Side-chain substitutions in a minibinder against bacterial ElaA

Target, the bacterial protein ElaA: MEWTIKSFNELDIDELYTILYLRTAIFVVEQECPYQEVDHKDQVSYHLFGQDNGEIVAYARILPAGISFPEASIGRVLVTKSHRGQGLAQQLMARSLAFLVEEQGEKRIQLSGQTYLEDFYKSFGFQPVSEMYLEDNIPHKDMLLEIKD

Starting design, a 94-residue minibinder: HAGDTPEEAVERRERELIAAFREFIELYRRAEAAGLDLDERSDLLRGKLRRARRALAELIRARERAGLSPFEGWSEEINRLFREFSRYYTELYF

Here is the predicted structure of the unmutated complex.
């Protein structure tokens, strides 16, 4: 498994195409949720992906502060069907957090998480900071991780 | 279901959600016991997953229309089933 973080401008065309293909395949097609998945935030984001023999099988989008929240954020967390159940989602979160905290110096990270995944996010120290709400008929909560020195 | 009071609509949506969660959980457990991998389970469960997500969204909206908190005060049975459904949901996607 090879792990890579690139800014948008560092992505090659094939990487960008594959990332958007996987996000569409999972968040729109598999989850049966028609929405505008490509949302103009990719250009200002970092893109974390894991490759197995050159094939992208895990991905997360890392957003700087001020894009979706005043805080930095993590979203679009996905693992391809063939590689689920192997701890790759945990690796995506750990590597995204290490990048934001250790390289970018962020102290607060906020995300909009599906409530079905609330315990997964809590395992990294995120805590809910909003009531549940529906987004595209999926329940979500805003969740915050605060880094204390 | 024309003529339901808002409270009767909430109760009906609660029963529908409970049934949808139970059917999903039961089929997930049978698929796991039969040795299906996560990809095979995902394919088998797609329709029941869709039904459960829709049923939850409909309960939330029915509670809003009844003037209830959409997200607090769910029955103990729904909360228990939601936690179990959410565990399996996490396994199917991660």

All structures and binding effects described here come from computation, and none has been measured.

The binder meets ElaA mainly through its second and third helices. Helix 2 runs past target Lys81, Glu32 and Gln31 to Leu134 and Pro139, and the following loop lies beside target Glu131 and Met132. Helix 3 covers target Tyr116 and Leu117, and the binder's last residue rests among nonpolar target side chains that include Val77 and Phe120. Each variant is made from, and compared with, the best design so far. Substitutions always refer to the binder.

1. Ser86Phe + Tyr89Ser is predicted to diminish binding sharply. In the starting helix 3, Ser86 touches target Tyr116, while Tyr89 hydrogen-bonds to target Gln114 and lies against Tyr116 and Leu117. The variant cannot be placed reliably on the target, so its contacts are unknown. Crowding at position 86 and loss of the ring at 89 are both plausible causes.

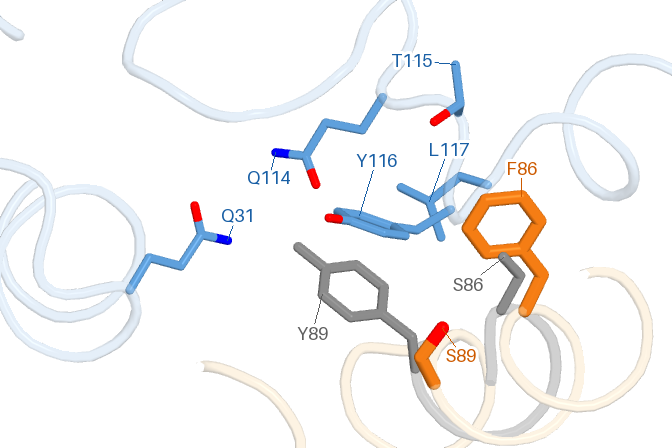
Ser86Phe and Tyr89Ser near target Gln114, Tyr116 and Leu117, with old side chains gray, new ones orange and target residues blue. These views use one predicted model apiece and draw its polar contacts as dashes; the text goes by what most predictions agree on, which may be fewer bonds.

2. With Ile60Lys + Phe71Ile, predicted binding is weaker. Lys60 in helix 2 keeps isoleucine's contact with target Leu134 but brings a charge to a nonpolar surface, which may be costly. In the loop, Ile71 retains target Met132 and exchanges Tyr133 for Glu131. Binder Arg61 also loses its hydrogen bond to target Asn137.

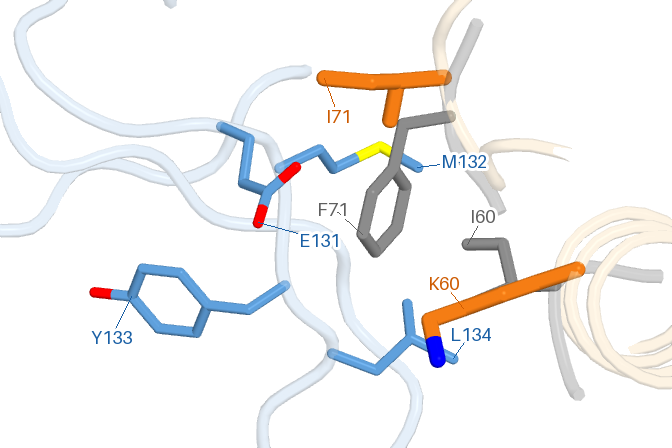
Ile60Lys and Phe71Ile beside target Glu131, Met132, Tyr133 and Leu134.

3. Phe85Leu + Phe94Gln is expected to hurt. Position 85 still touches target Tyr116. The terminal Phe94 nestles against target Val77, Ala89, Leu117 and Phe120 and makes a backbone hydrogen bond to Gly85, whereas Gln94 keeps only Ala89 and Leu117. Binder Tyr93 also loses contact with target Gln31 and Arg84. A polar amide probably suits this hydrophobic patch poorly.

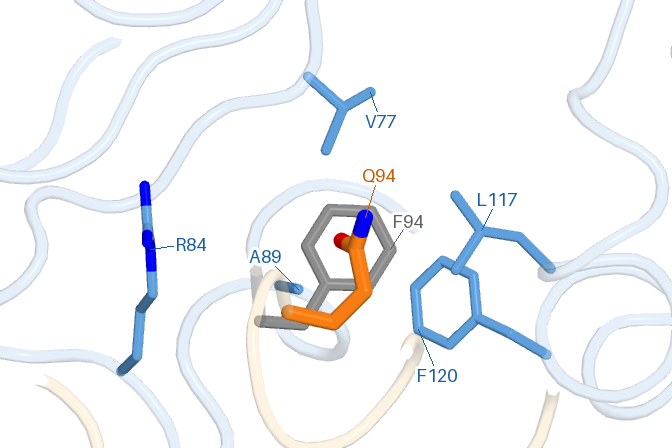
Phe94Gln among target Val77, Ala89, Leu117 and Phe120.

4. Ile60Trp + Trp74Arg leaves predicted binding about the same. Tryptophan takes over isoleucine's contact with target Leu134, suggesting room for a larger hydrophobic group. In the loop, Arg74 only grazes target Met132, against which Trp74 rests. The starting design remains the best so far.

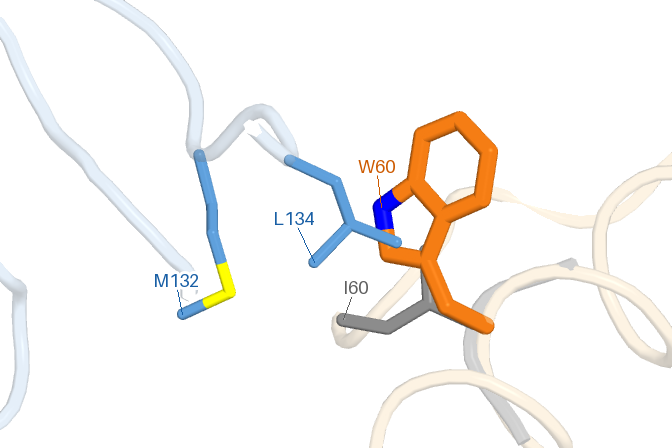
Ile60Trp beside target Met132 and Leu134.

5. Asp39Glu + Leu56His is predicted to boost binding. Both lie in helix 2, and either acid at 39 touches target Lys81. Leu56 contacts target Tyr116 and Pro139, while His56 gives up Pro139 but adds a hydrogen bond to Tyr116. Among other shifts, binder Ile60 gains target Met132 and Pro139. The new hydrogen bond may explain the gain, although neither substitution is tested alone. Both are carried forward.

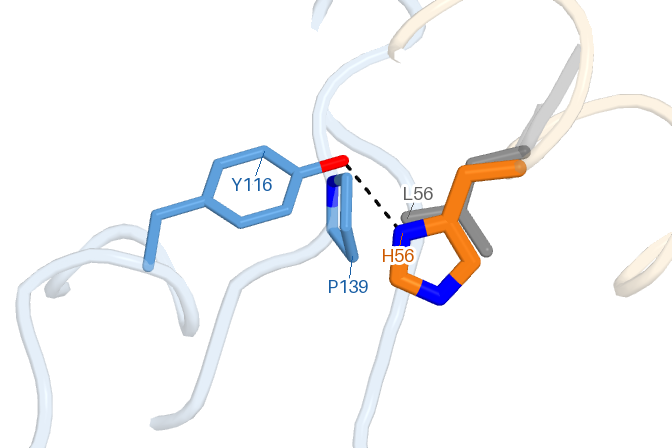
Leu56His next to target Tyr116 and Pro139.

6. Predicted binding is weaker for Ile60Pro + Tyr89Phe. Proline loses the contacts of Ile60 with target Met132, Leu134 and Pro139, and may distort helix 2 because it lacks a backbone amide hydrogen. Phe89 preserves the ring's packing but has no hydroxyl to bond with target Gln114. Either loss could account for the result.

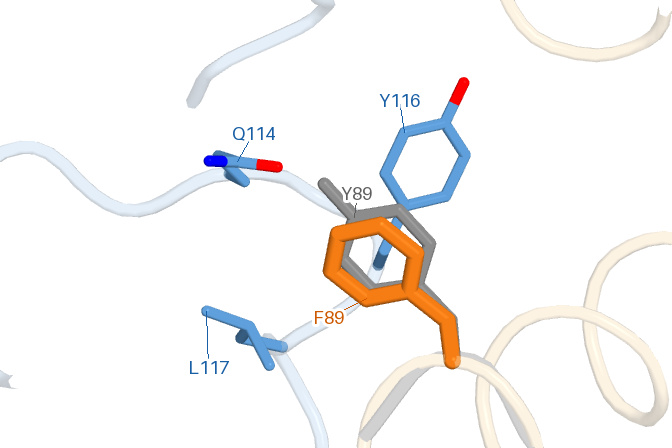
Tyr89Phe against target Gln114, Tyr116 and Leu117.

7. Ile60Val + Tyr93Met is expected to make little difference. The shorter Val60 keeps target Leu134 but not Met132 or Pro139. At the end of helix 3, Met93 loses tyrosine's contact with target Glu30 while retaining Gln31 and the backbone hydrogen bond to Arg84. The pair appears tolerated but is not kept.

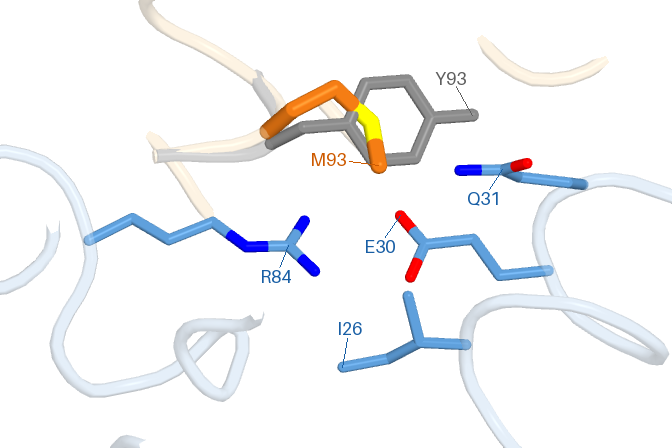
Tyr93Met near target Glu30, Gln31 and Arg84.

8. Glu39Gln + Ser86Thr is predicted to diminish binding. Position 39 still touches target Lys81 and position 86 still touches target Tyr116, so the contacts do not explain the decline. Removing a negative charge near lysine may weaken their attraction, or the branched threonine may fit helix 3 less well.

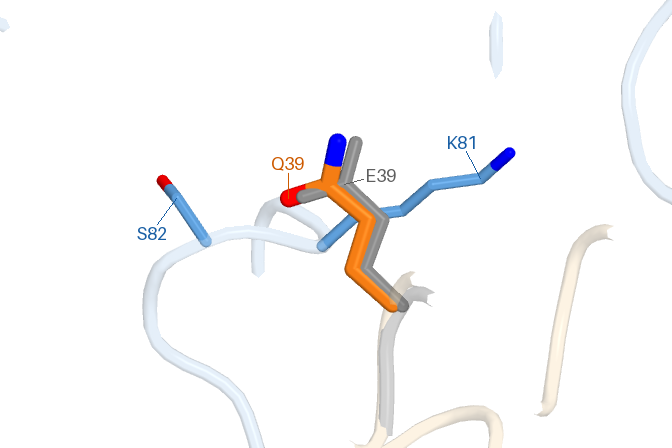
Glu39Gln beside target Lys81 and Ser82.

9. Ser42Gln + Tyr89Met is expected to hurt considerably. In helix 2, Gln42 keeps serine's hydrogen bond to target Glu30 and adds one to Arg84. Met89, however, touches only target Tyr116, losing both Gln114 and Leu117. Together with variants 1 and 6, this suggests that tyrosine's combination of a broad ring and a hydroxyl suits this site.

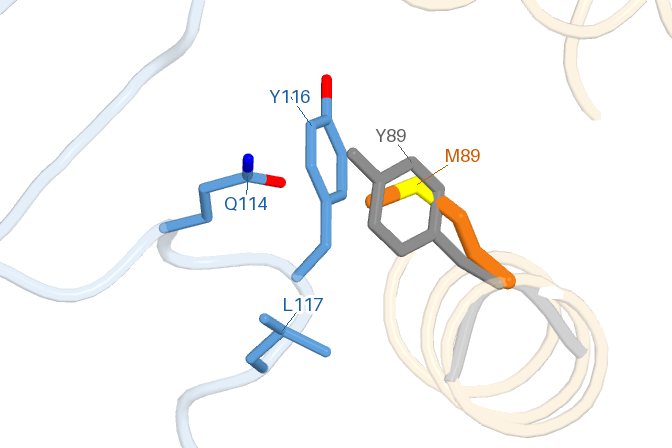
Tyr89Met with target Gln114, Tyr116 and Leu117.

10. Phe82Gly + Phe85Leu gives weaker predicted binding. Phe82 lies against target Thr115 and Tyr116, whereas glycine makes no lasting contact and may loosen helix 3 through its flexibility. Leu85 still reaches target Tyr116, though without an aromatic ring. Since Phe85Leu also occurs in variant 3, it may contribute to both declines.

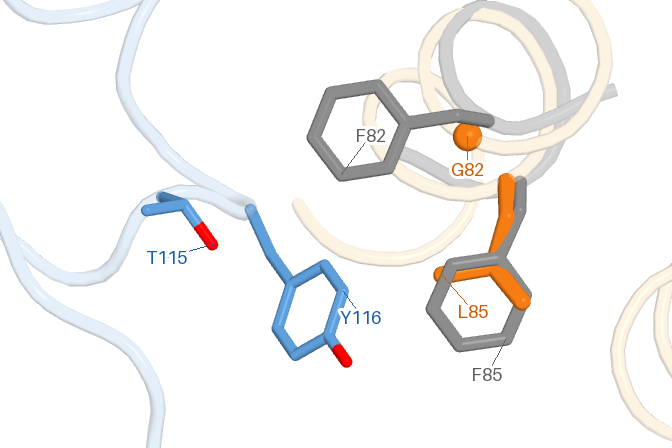
Phe82Gly and Phe85Leu beside target Thr115 and Tyr116.

11. For Ser42Glu + Phe94Gln, predicted binding is much weaker. Glu42 forms a salt bridge with target Lys81, but replaces serine's hydrogen bond to target Glu30 with a close approach of like charges. Gln94 again loses target Val77, Phe120 and Gly85, and the backbone of binder Leu92 no longer bonds to target Arg84. Repulsion and a loosened terminus may compound each other.

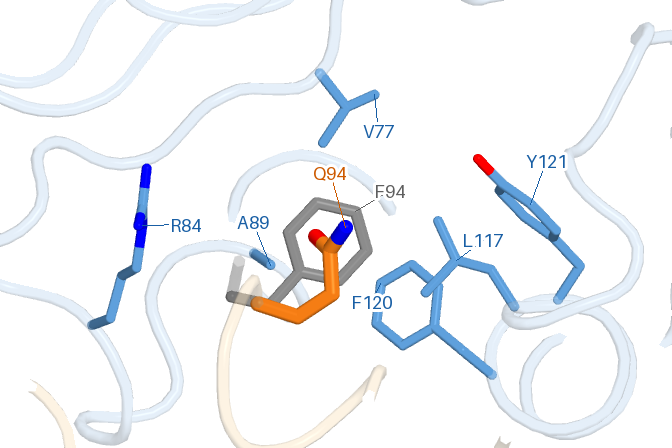
Phe94Gln with target Val77, Arg84, Ala89, Leu117 and Phe120.

12. Arg53Met + Tyr93Met is expected to help. Arg53 in helix 2 hydrogen-bonds to the backbone of target Gln31, whereas Met53 settles against target Tyr116 and Ile138, which suit its flexible, nonpolar chain. Met93 sheds the contacts with target Glu30 and Gln31 but keeps its backbone bond to Arg84. Because Tyr93Met also appears in the neutral variant 7, Met53 is the likelier contributor, though this is not isolated. Both are carried forward.

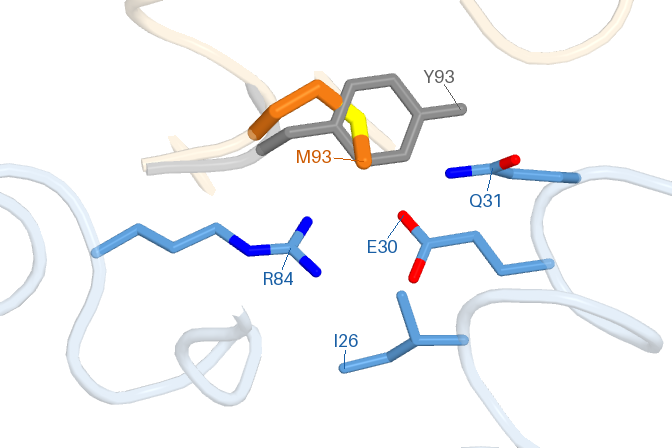
Tyr93Met alongside target Ile26, Glu30, Gln31 and Arg84.

13. Predicted binding is essentially unchanged by Pro70Ile + Phe71Tyr. Pro70 brushes target Glu131 and Met132, and Ile70 brushes only Met132. Tyr71 lies against target Glu131 just as phenylalanine does, and its hydroxyl finds no hydrogen-bond partner on the target.

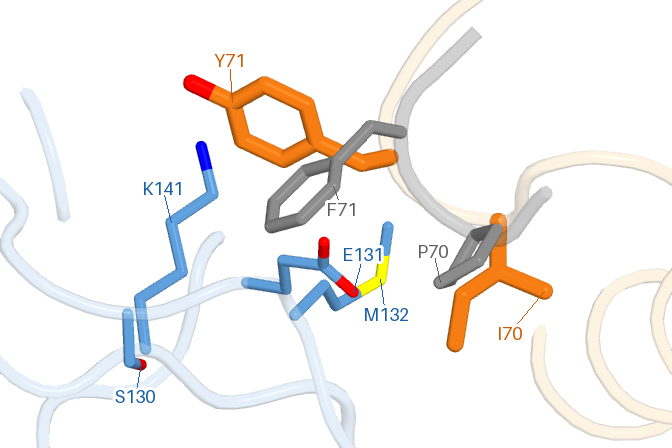
Pro70Ile and Phe71Tyr near target Glu131 and Met132.

14. His1Gln + Phe82Asn is expected neither to help nor to hurt. Neither residue at position 1 has a stable target contact. Asn82 loses the ring's contact with target Thr115 and only skims Tyr116. That ring therefore seems dispensable, and the decline in variant 10 more probably reflects glycine itself or Phe85Leu.

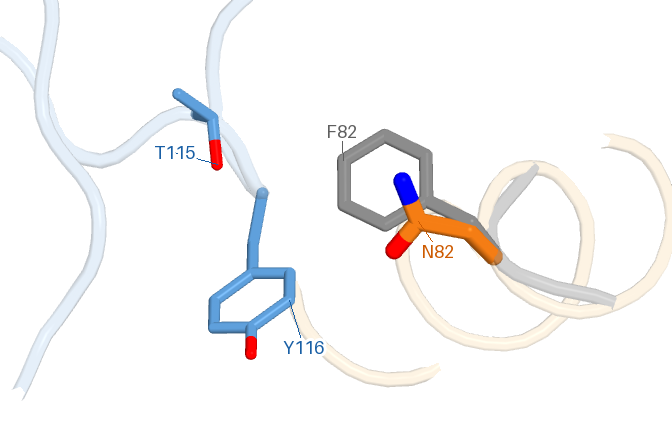
Phe82Asn next to target Thr115 and Tyr116.

15. With Glu40Arg + Pro70Gly, predicted binding stays about level. Position 40 in helix 2 makes no persistent target contact with either charge. Gly70 retains only a faint contact with target Glu131, where proline also grazes Met132. Binder His56 and Phe71 pick up target Pro139 and Met132, respectively, without evident benefit.

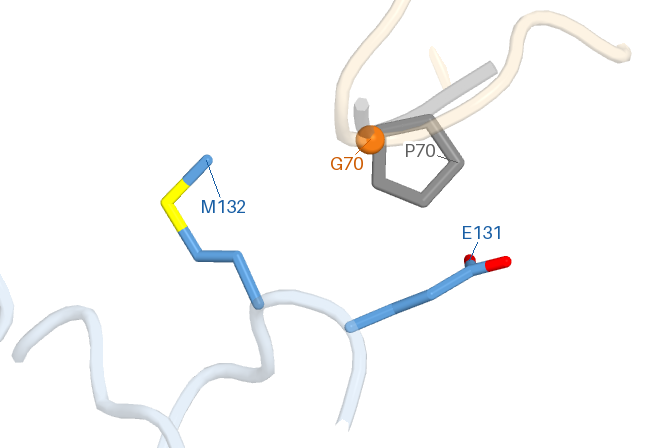
Pro70Gly beside target Glu131 and Met132.

16. Ala57Glu + Ser86His is predicted to diminish binding greatly. Ala57 in helix 2 fits against target Leu134 and Asn137, but the larger, charged glutamate keeps only Asn137. His86 still touches target Tyr116, while binder Phe82 loses target Thr115 and binder Ile60 loses target Met132. Added bulk may displace the helices, a reading consistent with the larger residues at 86 in variants 1 and 8.

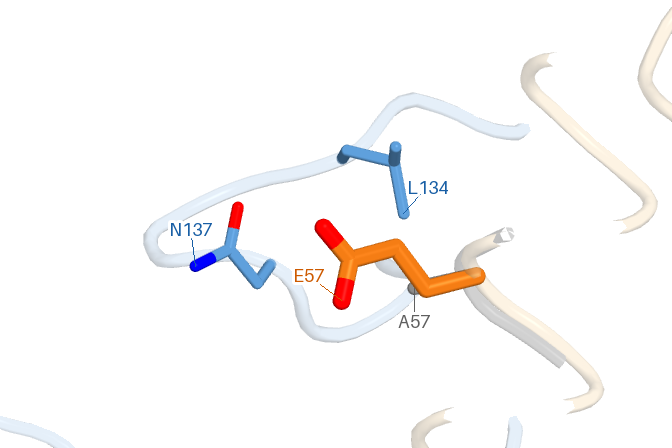
Ala57Glu near target Leu134 and Asn137.

17. Met53Lys + Met93Phe is expected to hurt. Lys53 keeps target Tyr116 and restores the hydrogen bond to the Gln31 backbone, but loses Ile138. Phe93 regains packing against target Glu30 and Gln31. These recovered contacts apparently do not compensate, which supports the inference that nonpolar packing is worth more at position 53.

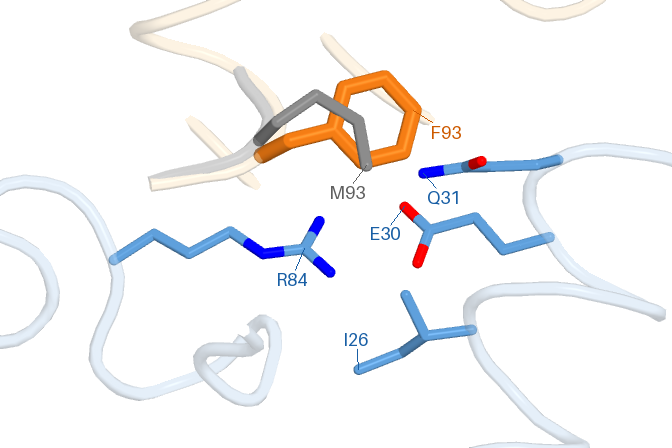
Met93Phe with target Glu30, Gln31 and Arg84.

18. With Leu27Ala + Phe71Asp, predicted binding is stronger. Position 27 in helix 1 has no stable target contact before or after. Asp71 keeps phenylalanine's contact with target Glu131 and adds a hydrogen bond to the Met132 backbone. Binder Pro70 now sits more firmly on both residues, and binder Arg50 bonds to the backbone of target Gln31. These gains may outweigh repulsion between Asp71 and target Glu131, although Leu27Ala could contribute indirectly. Both are kept.

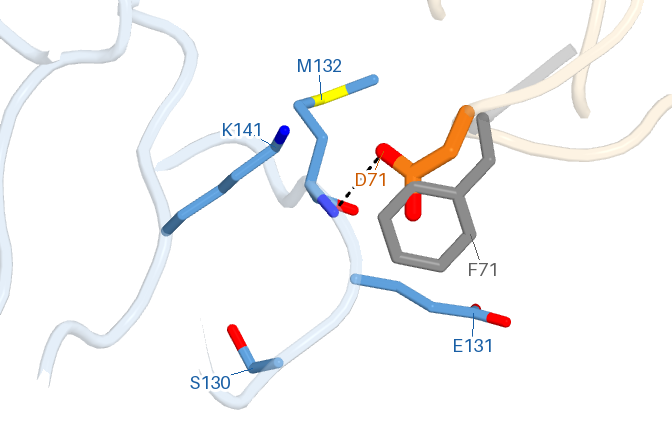
Phe71Asp among target Ser130, Glu131, Met132 and Lys141.

The best design overall is variant 18, whose predicted binding is much stronger than that of the start and whose interface is modelled with confidence. It carries Leu27Ala + Asp39Glu + Arg53Met + Leu56His + Phe71Asp + Tyr93Met.

Final design: HAGDTPEEAVERRERELIAAFREFIEAYRRAEAAGLDLEERSDLLRGKLRRAMRAHAELIRARERAGLSPDEGWSEEINRLFREFSRYYTELMF

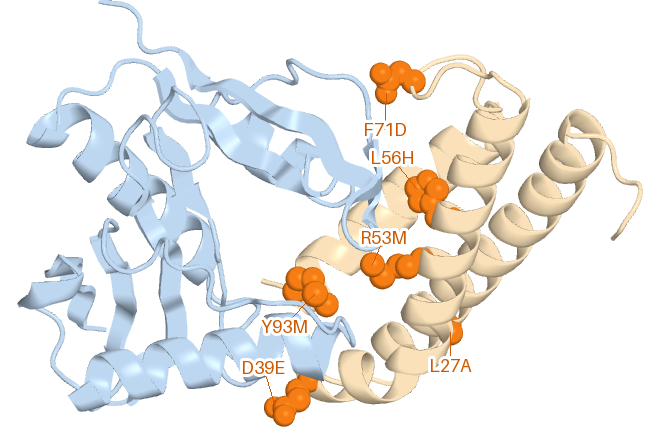
The final complex, with the target pale blue, the binder pale orange and side chains that differ from the start as orange spheres.

Against ElaA, the predictions favor a binder that surrounds target Tyr116 and anchors its terminus in the nearby hydrophobic patch. In the binder, this means a tyrosine at 89 that both packs and hydrogen-bonds, a phenylalanine at 94, a small serine at 86 and probably an aromatic ring at 85. Along helix 2, they favor a nonpolar methionine at 53, a hydrogen-bonding histidine at 56, a small residue at 57, a hydrophobic residue of variable size at 60 and a glutamate at 39 beside target Lys81. In the loop, they favor an aspartate at 71 that can bond to the target backbone. Position 93 contributes mainly through its backbone, and positions 1, 40, 70, 74 and 82 tolerate at least some change.

The predictions disfavor replacing binder Tyr89, a polar residue at 94, extra bulk at 86, glutamate at 42 or 57, lysine at 53 or 60, and proline or glycine within the contacting helices. Because every variant changes two residues, each of these single-position preferences remains an inference.